# Design review: a two-helix minibinder against a *Helicobacter suis* beta-lactamase

The target is a beta-lactamase from *Helicobacter suis*; the sequence shown may be one domain of it.

Target sequence: MLKNIWCVVLVGVLCLGQAKGKGGVYYSMAQKAYQNKDYQKALEYYKKAASMGNVRAYFNLGIMYGNGEGVAQDTDKAIKYFEKACDLGDVDGCEAIK

Starting binder: SPEMRKATERQIADTEAQMTQYLARILSLKAQMDQTPEEVEQAAKEGDKKRTKALEDKHAALDQQKEDAIGMFVRLFNLLAALEALLQ

Here is the predicted structure of the unmutated complex.
Amino acid sequence: MLKNIWCVVLVGVLCLGQAKGKGGVYYSMAQKAYQNKDYQKALEYYKKAASMGNVRAYFNLGIMYGNGEGVAQDTDKAIKYFEKACDLGDVDGCEAIK
Amino acid sequence: SPEMRKATERQIADTEAQMTQYLARILSLKAQMDQTPEEVEQAAKEGDKKRTKALEDKHAALDQQKEDAIGMFVRLFNLLAALEALLQ
Repeated sequence: MLKNIWCVVLVGVLCLGQAKGKGGVYYSMAQKAYQNKDYQKALEYYKKAASMGNVRAYFNLGIMYGNGEGVAQDTDKAIKYFEKACDLGDVDGCEAIK
Repeated sequence: SPEMRKATERQIADTEAQMTQYLARILSLKAQMDQTPEEVEQAAKEGDKKRTKALEDKHAALDQQKEDAIGMFVRLFNLLAALEALLQ
């Protein structure tokens, strides 16, 4: 019988297992800033990660412009960021422009 | 057979020991990755582009090593499940 402790540990290990991608350190910095509601810093770091090719950063920029977080709300710019994420293979970006 | 059961139990213990070692490695890699953002921020503030690039590369390498270690942990977990099924 497989011990329940290893099942719990596996769940914890898999939670650690999300690859960060290109510019991953800036993506991580952006996520932390966003959690702390430091939206101007989050925007800066997501832009840096995106400039290095981070696909998830493009999607998150779309969210921030759509919600006016750290910037004035700009739906047209949000759509352009979602389109870029979609073009680079991000399913959530594709769903956002439907 | 008692011999096969005892051998399987030794394999289970060995597998669990390896899982423990990979877990420790994963946690160590995560901790090192968690320290890198502050170093990047300081290097960028100082205008040290060479050190900034090195830290970006270090973070990417740590991330890849962590993903590899997680892959090994999952493989060992699957082996453990198979070994324990043999004892039923």

Nothing here was measured in a laboratory: the structures and the effects on binding are all computational predictions.

## Trial 1: A44L and E67L

Two replacements were made together. Ala44, on the binder's first helix, had no steady contact with the target. Glu67, on the second helix, lay against the target's Gly17 and Ala19 and hydrogen-bonded to the backbone of Ala19.

The pair came out ahead in the prediction and became the running best. Leu67 kept the contact with Gly17 and Ala19 but gave up the hydrogen bond, while Leu44 only grazed the target's Met29, Tyr26 and Tyr45. A likely reason is that greasy side chains suit these largely nonpolar surroundings, though the trial cannot say which replacement mattered more.

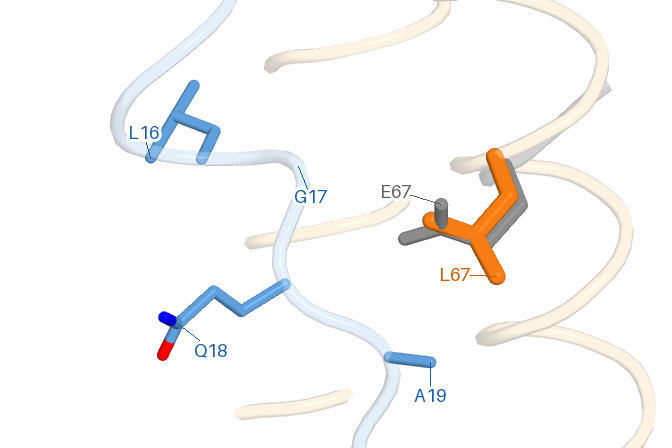
Close-up of E67L, with the old side chain in gray, the new one in orange and the target's Leu16, Gly17, Gln18 and Ala19 in blue. The close-ups each come from a single predicted structure, whose polar contacts are dashed; a bond that most other predictions lack is treated as absent in the text.

## Trial 2: M19I and E56Q

On helix 1, Met19 sat against the target's Trp6. On helix 2, Glu56 hydrogen-bonded to the target's Tyr26 and also touched Met52. M19I exchanged one nonpolar side chain for a branched one; E56Q removed a negative charge while keeping a similar size.

Together they were predicted to be badly damaging, and the running best stood. Yet Ile19 still met Trp6, and Gln56 kept its hydrogen bond to Tyr26, losing only Met52. The binder's Phe73 lost its contact with Trp6, while its Glu38 gained a salt bridge with the target's Lys32. These modest changes do not explain so large a drop.

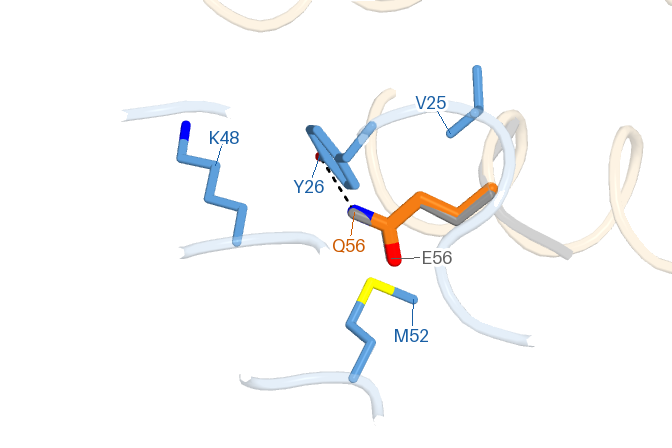
Close-up of E56Q beside the target's Val25, Tyr26, Lys48 and Met52.

## Trial 3: K66R

Lys66, on helix 2, hydrogen-bonded to the backbone of the target's Leu16. The replacement kept its positive charge but offered a larger group with more ways to hydrogen-bond.

K66R was predicted to be harmless, with no real gain, so the running best did not change. Arg66 reached the backbone of both Leu16 and Gln18, but the neighboring Leu67 lost its contact with Gly17. The added hydrogen bond may simply have been offset by that loss.

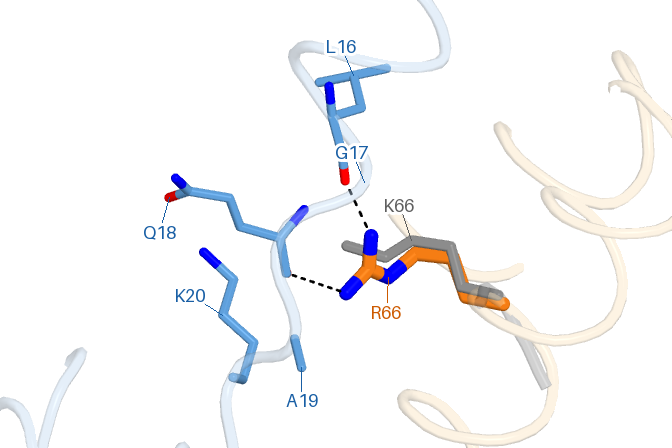
Close-up of K66R beside the target's Leu16, Gly17, Gln18, Ala19 and Lys20.

## Trial 4: H59K and L67T

His59, on helix 2, rested against the target's Lys20, Gly24 and Val25. Leu67, one of the replacements carried in the running best, lay further along the same helix against Gly17 and Ala19. The trial put a flexible, charged side chain at the first position and a small, polar one at the second.

This pair fell far behind in the prediction and was not carried forward. Lys59 only brushed Val25, and Thr67 had no steady contact. The binder's Asp63 also lost its hydrogen bond to the backbone of Lys20, although Ile26 gained contact with Leu16. Placing a positive charge near the target's Lys20 probably hurt, but the loss of Leu67 may have contributed just as much.

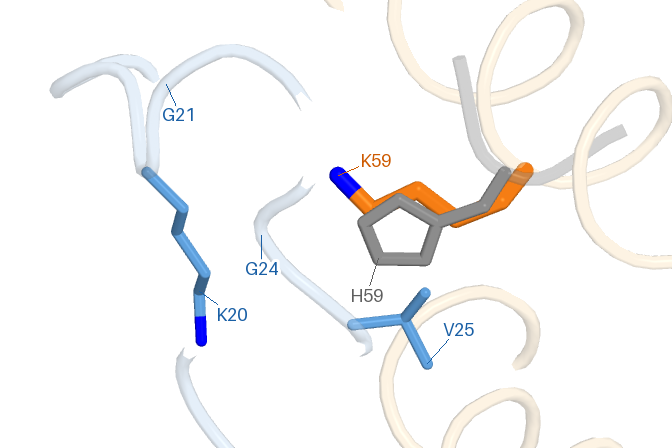
Close-up of H59K beside the target's Lys20, Gly21, Gly24 and Val25.

## Trial 5: E38G and E84P

Glu38, on helix 1, came only loosely near the target's Lys32. Glu84, near the binder's C-terminal end, touched Leu2 and hydrogen-bonded to its backbone. Glycine and proline are both usually poor choices within a helix.

Even so, the pair was predicted to be tolerated, finishing about level with the running best, which stayed in place. Neither new residue had a steady contact, and the binder's Phe77 and Leu80 lost touch with Leu2. The likely inference is that contacts around Leu2 contributed little to the predicted binding.

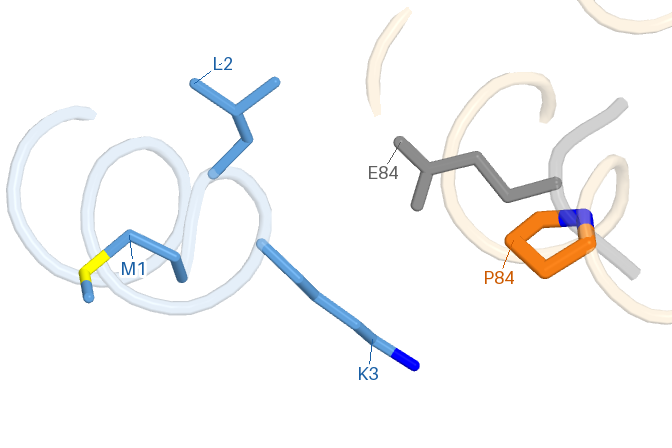
Close-up of E84P beside the target's Met1, Leu2 and Lys3.

## Trial 6: I70T

Ile70, on helix 2, lay against the target's Val13. Threonine is also branched, but it is smaller and carries a hydroxyl group. This was the only replacement in the trial.

I70T was predicted to be advantageous, and it became part of the running best. Thr70 met Gly17 in place of Val13. Around it, the binder's Met33 reached Lys20, Asp63 touched Ala19, and Lys66 added a hydrogen bond to the backbone of Gln18, while Leu67 lost Gly17. The smaller side chain may have let its neighbors settle closer to the target's loop.

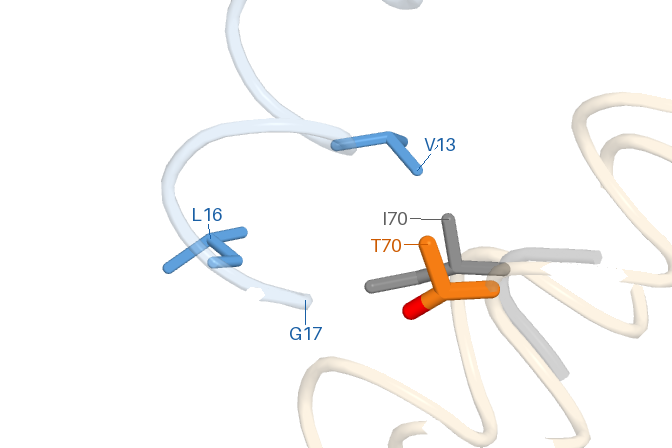
Close-up of I70T beside the target's Val13, Leu16 and Gly17.

## Trial 7: L67E

This single replacement restored the glutamate of the starting design at position 67, now with Thr70 nearby. Leu67 had been resting against the target's Ala19.

The prediction put it behind, and the running best was kept. Glu67 made no steady contact. Elsewhere, Met33 and His59 lost Lys20, and Asp63 lost its hydrogen bond to that residue's backbone. A charged side chain is probably a poor match for the small, nonpolar Ala19. Because nothing else was altered, the result supports leucine here more directly than the first trial could.

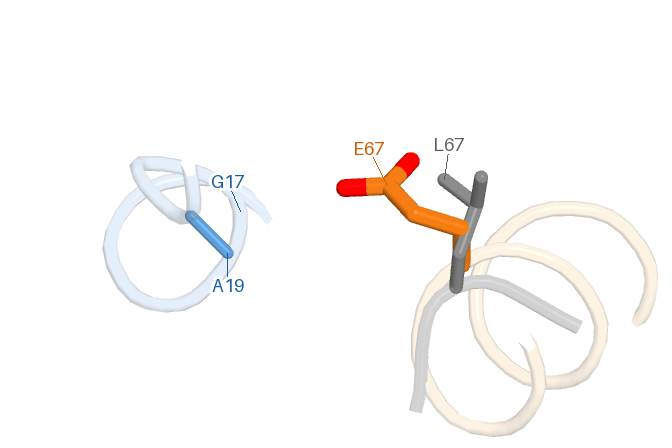
Close-up of L67E beside the target's Gly17 and Ala19.

## Trial 8: E41D and F77L

Glu41, on helix 1, touched the target's Met29 and hydrogen-bonded to Tyr45. Phe77, on helix 2, filled a nonpolar patch formed by Trp6, Cys7 and Leu10. Both replacements kept the general character of the side chain but made it smaller.

The pair was predicted to be strongly harmful, so the running best held. Asp41 kept the hydrogen bond to Tyr45 but lost Met29. Leu77 met Leu2 and Leu10 and gave up Trp6 and Cys7. Losing an aromatic ring beside Trp6 is a plausible cause, but the shortened acid at position 41 cannot be ruled out.

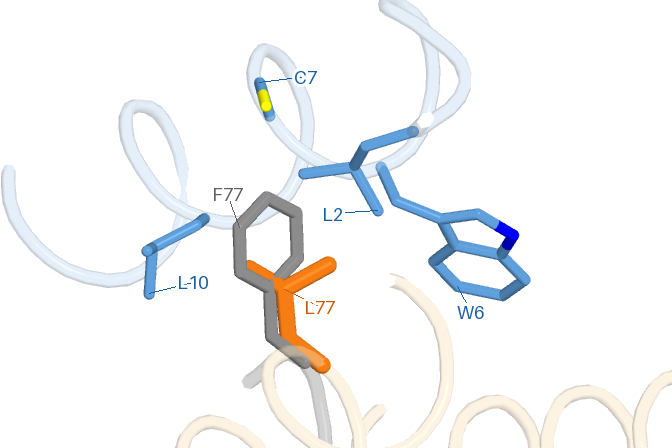
Close-up of F77L beside the target's Leu2, Trp6, Cys7 and Leu10.

## Trial 9: P37E, H59Y and K66L

Pro37, on helix 1, touched the target's Val25. On helix 2, His59 lay against Lys20, Gly24 and Val25 and hydrogen-bonded to the backbone of Val25, while Lys66 hydrogen-bonded to the backbone of Leu16 and Gln18. The three replacements brought in an acid, a larger aromatic ring and a nonpolar side chain.

As a set they were predicted to be helpful and became the running best. Glu37 gained a salt bridge with Lys32, a hydrogen bond to Ser28 and contact with Met29. Tyr59 kept its three neighbors and also hydrogen-bonded to Ser28. Leu66 exchanged its hydrogen bonds for contact with Gly17. Opposite charges at Glu37 and Lys32 offer one likely benefit, but the individual contributions were not separated.

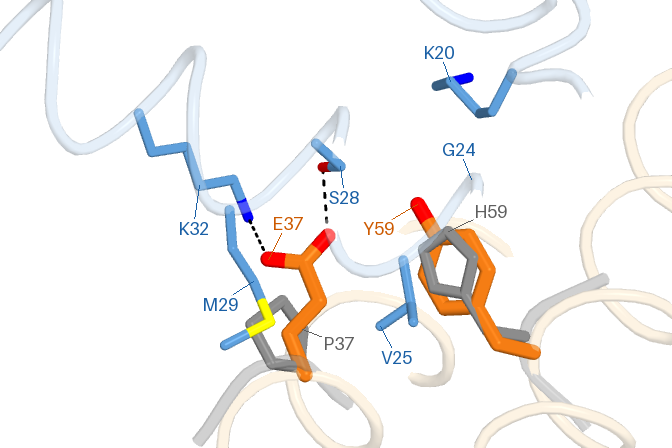
Close-up of P37E and H59Y beside the target's Lys20, Gly24, Val25, Ser28, Met29 and Lys32.

## Trial 10: L80M and E84S

Leu80, on helix 2, rested against the target's Trp6. Glu84, nearer the end of the helix, only grazed Lys3. One replacement kept a nonpolar side chain; the other removed a charge.

Predicted binding was essentially unchanged, and the running best stayed as it was. Met80 still met Trp6, and Ser84 had no steady contact. Leucine and methionine are both nonpolar, which probably explains why either could serve against Trp6.

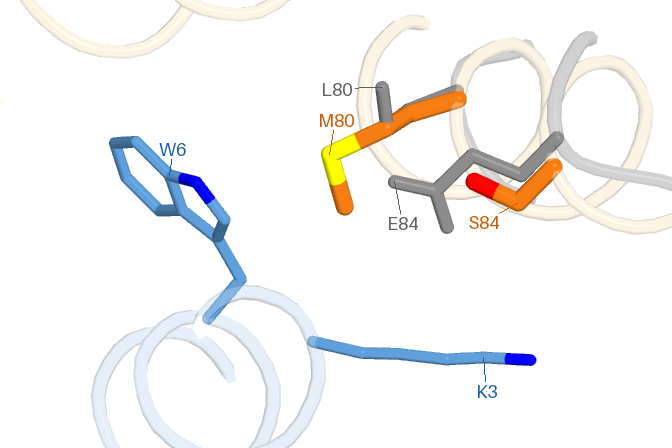
Close-up of L80M and E84S beside the target's Lys3 and Trp6.

## Trial 11: M19W and E56Y

Met19 lay against the target's Trp6, and Glu56 touched and hydrogen-bonded to Tyr26. Both positions received large aromatic side chains.

The combination was predicted to be severely damaging, leaving the running best in place. Trp19 met both Trp6 and Val9, while Tyr56 left Tyr26 for Gly23, Val25 and Met52, with a hydrogen bond to the backbone of Gly23. The binder's Ile26 lost Val13 and Leu16, and its Leu44 lost Tyr26. The added bulk may have displaced these neighbors, outweighing new contacts such as a salt bridge between the binder's Glu16 and the target's Lys3.

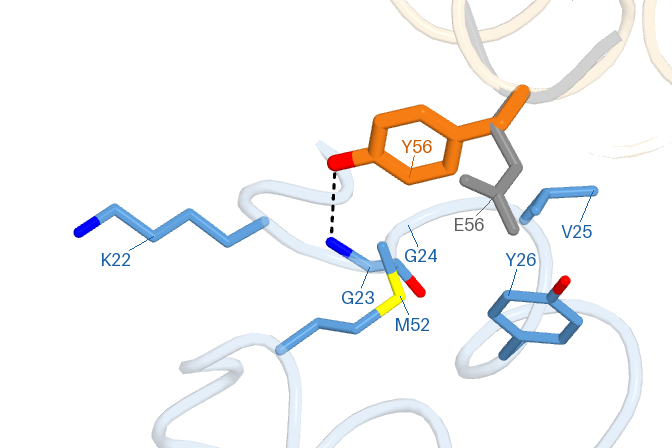
Close-up of E56Y beside the target's Lys22, Gly23, Gly24, Val25, Tyr26 and Met52.

## Trial 12: Y59R

Tyr59 lay against the target's Lys20, Gly24 and Val25 and hydrogen-bonded to Ser28. Replacing it alone with arginine kept a long side chain but exchanged the ring for a positive charge.

Y59R came out far behind in the prediction, and the running best was retained. Arg59 kept only Val25. The binder's Asp34 lost its salt bridge with Lys32, and Asp63 lost its hydrogen bond to the backbone of Lys20. Repulsion from the target's nearby lysines is a likely contributor, along with the missing ring.

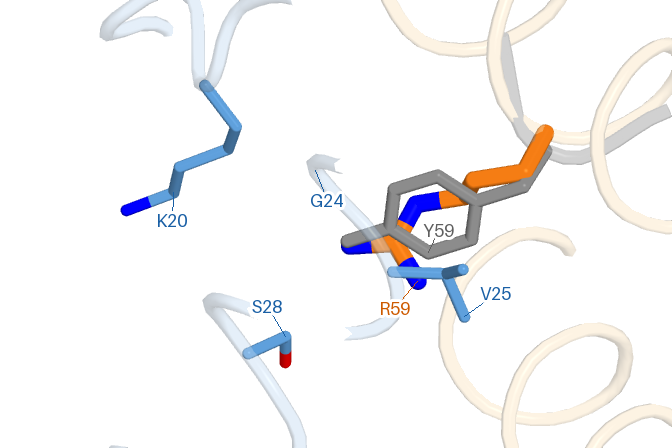
Close-up of Y59R beside the target's Lys20, Gly24, Val25 and Ser28.

## Trial 13: L27E and L44H

Both positions are on helix 1. Leu27 only skimmed the target's Leu16, whereas Leu44 now rested against Tyr26. The replacements were an acid and a polar ring.

They were predicted to be harmful, and the running best remained. Glu27 had no steady contact, and His44 sat only loosely near the target's Tyr26 and Glu44. Polar side chains probably replaced useful nonpolar ones, but the two effects cannot be told apart.

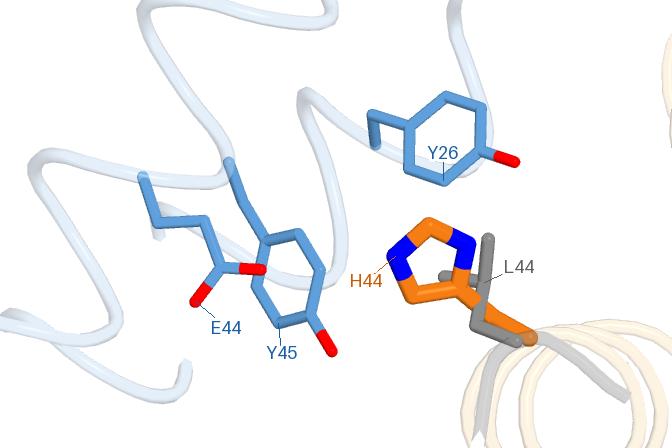
Close-up of L44H beside the target's Tyr26, Glu44 and Tyr45.

## Trial 14: I26V and F77W

Ile26, on helix 1, touched the target's Val13 and Leu16. Phe77, on helix 2, met Trp6, Cys7 and Leu10. Valine made the first side chain slightly smaller, and tryptophan made the second larger while keeping it aromatic.

The two were predicted to be tolerated, with no meaningful change from the running best, which was kept. Val26 retained Leu16 but lost Val13; Trp77 retained Trp6 and Leu10 but lost Cys7. Keeping both side chains nonpolar, and position 77 aromatic, may have preserved most of what mattered.

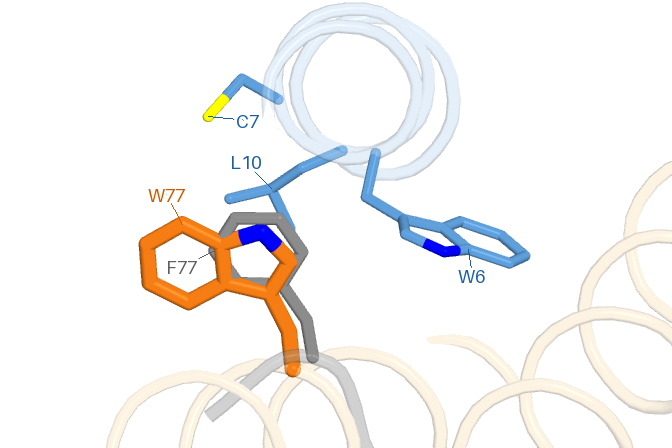
Close-up of F77W beside the target's Trp6, Cys7 and Leu10.

## Trial 15: K30F, L66I and L80A

Lys30, on helix 1, lay along the target's Leu16 but had its charge close to Lys32. On helix 2, Leu66 touched Gly17 and Leu80 touched Trp6. The first replacement removed a charge, the second changed the branching, and the third cut a side chain short.

The trio came out behind in the prediction, so the running best continued. Phe30 and Ile66 kept their contacts, but Ala80 lost Trp6. Ile26, Leu44 and Thr70 also lost contacts with Leu16, Tyr26 and Gly17, respectively. The shortened side chain at position 80 is one likely weakness, though the trial does not isolate it.

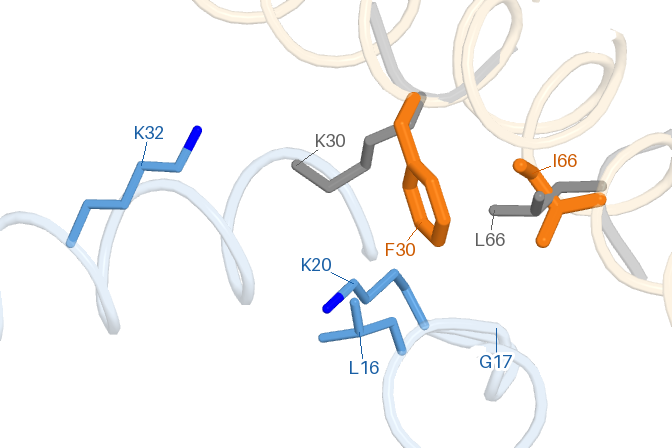
Close-up of K30F and L66I beside the target's Leu16, Gly17, Lys20 and Lys32.

## Trial 16: L23F and L44E

On helix 1, Leu23 met the target's Val9 and Leu44 met Tyr26. The first replacement enlarged a nonpolar side chain; the second introduced a negative charge.

Overall, the prediction showed little difference, and the running best was not replaced. Phe23 touched both Val9 and Val13. Glu44 kept Tyr26, added a hydrogen bond to it and formed a salt bridge with the target's Lys48. Those polar contacts may have made up for the lost leucine.

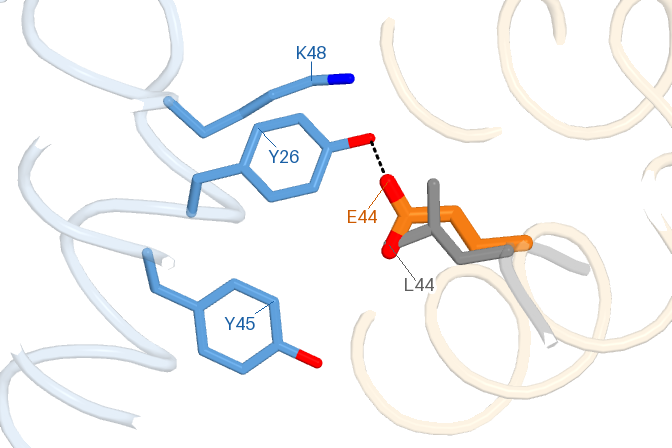
Close-up of L44E beside the target's Tyr26, Tyr45 and Lys48.

## Trial 17: E37W and E41F

These two acids sit on helix 1. Glu37 paired with the target's Lys32, hydrogen-bonded to Ser28 and touched Val25 and Met29. Glu41 paired with Lys41, hydrogen-bonded to Tyr45 and touched Met29. Both were replaced by large aromatic side chains.

The pair was predicted to be extremely harmful, and the running best was unchanged. Trp37 lay against Met29, Lys32 and Tyr45, but Phe41 only grazed Asp38. Two salt bridges were gone, and Asp63 lost its hydrogen bond to the backbone of Lys20. Removing both negative charges from a lysine-bearing surface is the likeliest problem.

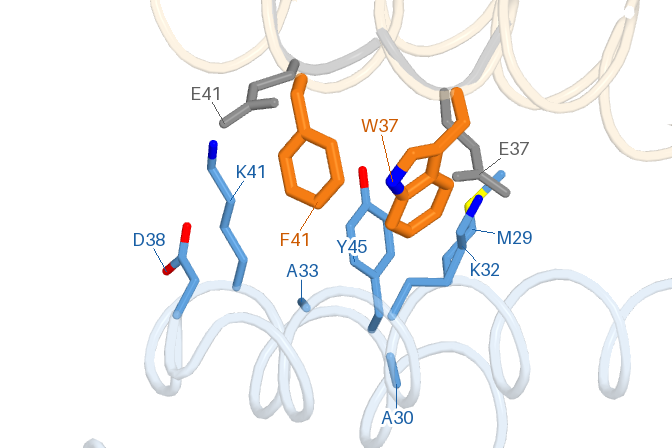
Close-up of E37W and E41F, with the old binder laid onto the new pose, beside the target's Met29, Ala30, Lys32, Ala33, Asp38, Lys41 and Tyr45.

## Trial 18: Y59I and V74S

Tyr59 touched the target's Lys20, Gly24 and Val25 and hydrogen-bonded to Ser28. Val74, further along helix 2, only skimmed Leu10 and Leu14. The replacements removed a ring at one position and introduced a small polar group at the other.

They were predicted to be highly damaging, and the running best stood. Ile59 kept only Val25, while Ser74 had the same loose contacts as before. The binder's Glu37 gained a salt bridge with Lys20 but lost Met29. Isoleucine offers neither tyrosine's ring nor its hydroxyl, a likely disadvantage, though V74S may have added to the drop.

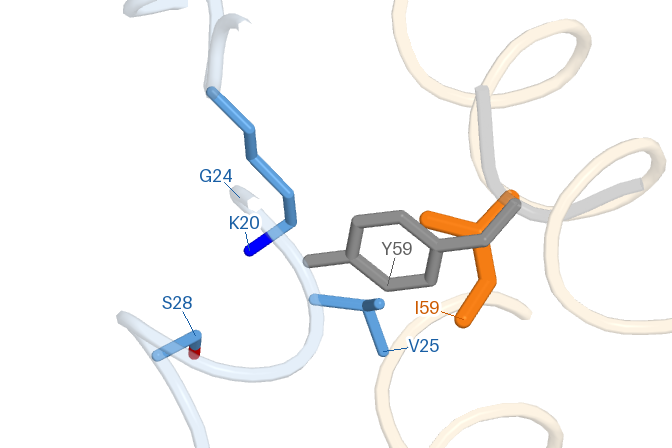
Close-up of Y59I beside the target's Lys20, Gly24, Val25 and Ser28.

## Trial 19: E41R, L44M and L66K

Glu41 paired with the target's Lys41, hydrogen-bonded to Tyr45 and touched Met29. Leu44 met Tyr26, and Leu66 met Gly17. The trial reversed one charge, exchanged one nonpolar side chain for another and restored the original lysine at position 66.

The set was predicted to be damaging and was not adopted. Arg41 kept Met29 but lost both polar partners, Met44 kept Tyr26, and Lys66 only grazed Leu16 and Gly17. Asp63 again lost its hydrogen bond to the backbone of Lys20. Bringing a positive charge toward the target's Lys41 was probably unfavorable, but the blame cannot be assigned to one replacement.

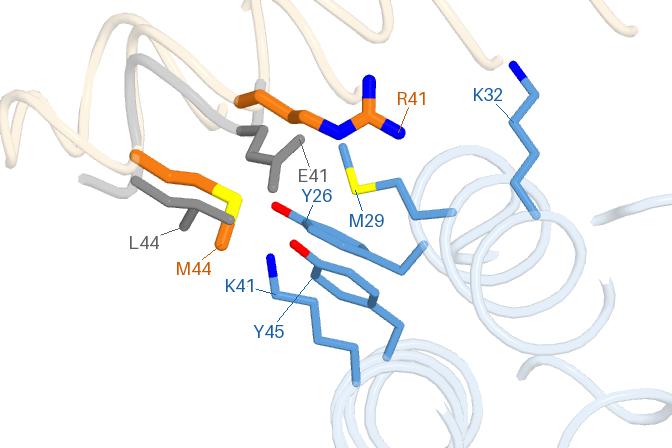
Close-up of E41R and L44M beside the target's Tyr26, Met29, Lys32, Lys41 and Tyr45.

## The final design

The overall best was the running best from trial 9, which carried P37E, A44L, H59Y, K66L, E67L and I70T. It was predicted to be far better than the starting design, with a confidently modeled interface.

Final binder: SPEMRKATERQIADTEAQMTQYLARILSLKAQMDQTEEEVEQALKEGDKKRTKALEDKYAALDQQLLDATGMFVRLFNLLAALEALLQ

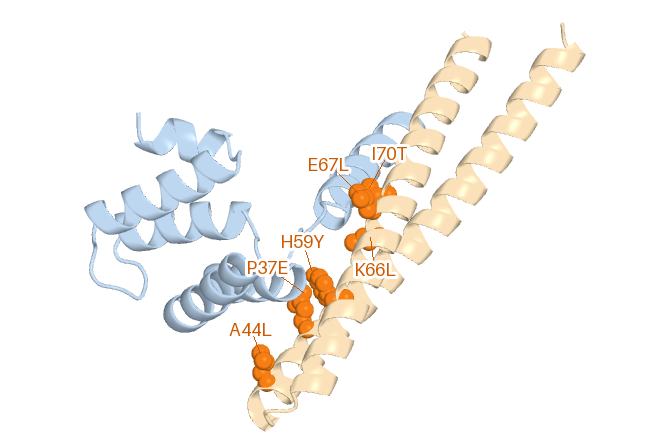
The whole final complex, with the target in pale blue, the binder in pale orange and the side chains that differ from the start as orange spheres.

## What this target wants from a binder

The predictions favor a nonpolar face against the target's Trp6, Val9, Leu10 and Val13. Phe73 and Phe77 carry much of that contact in the final model, with Met19, Leu23 and Leu80 alongside. Position 77 tolerated tryptophan but not, in a paired trial, leucine. Position 80 accepted methionine, while alanine appeared in a losing set. Near Leu16 and Gly17, leucine is favored at position 66 and threonine at position 70; only the threonine was tested alone. Leu67 is supported by its single reversal, although it makes no steady contact in the final model.

Tyrosine is the best choice seen at position 59, beside Lys20, Gly24, Val25 and Ser28. Arginine failed there alone, and lysine and isoleucine failed in pairs. Acids suit the lysine-bearing side: Glu37 faces Lys32, Glu41 faces Lys41, and Asp34 and Asp63 add polar contacts to Lys32 and to the backbone of Lys20. Glu41 is best left alone, since every set that changed it lost, though none isolated it. The same caution applies to Met19 and Glu56, which were only ever changed together. Position 44 is more flexible, having accepted leucine or, alongside L23F, glutamate.

What to avoid, on these predictions, is positive charge near Lys20 or Lys41, the loss of aromatic rings at positions 59 and 77, and extra bulk that displaces neighboring contacts. The end of helix 2 around position 84 appears to matter little, so effort is better spent elsewhere.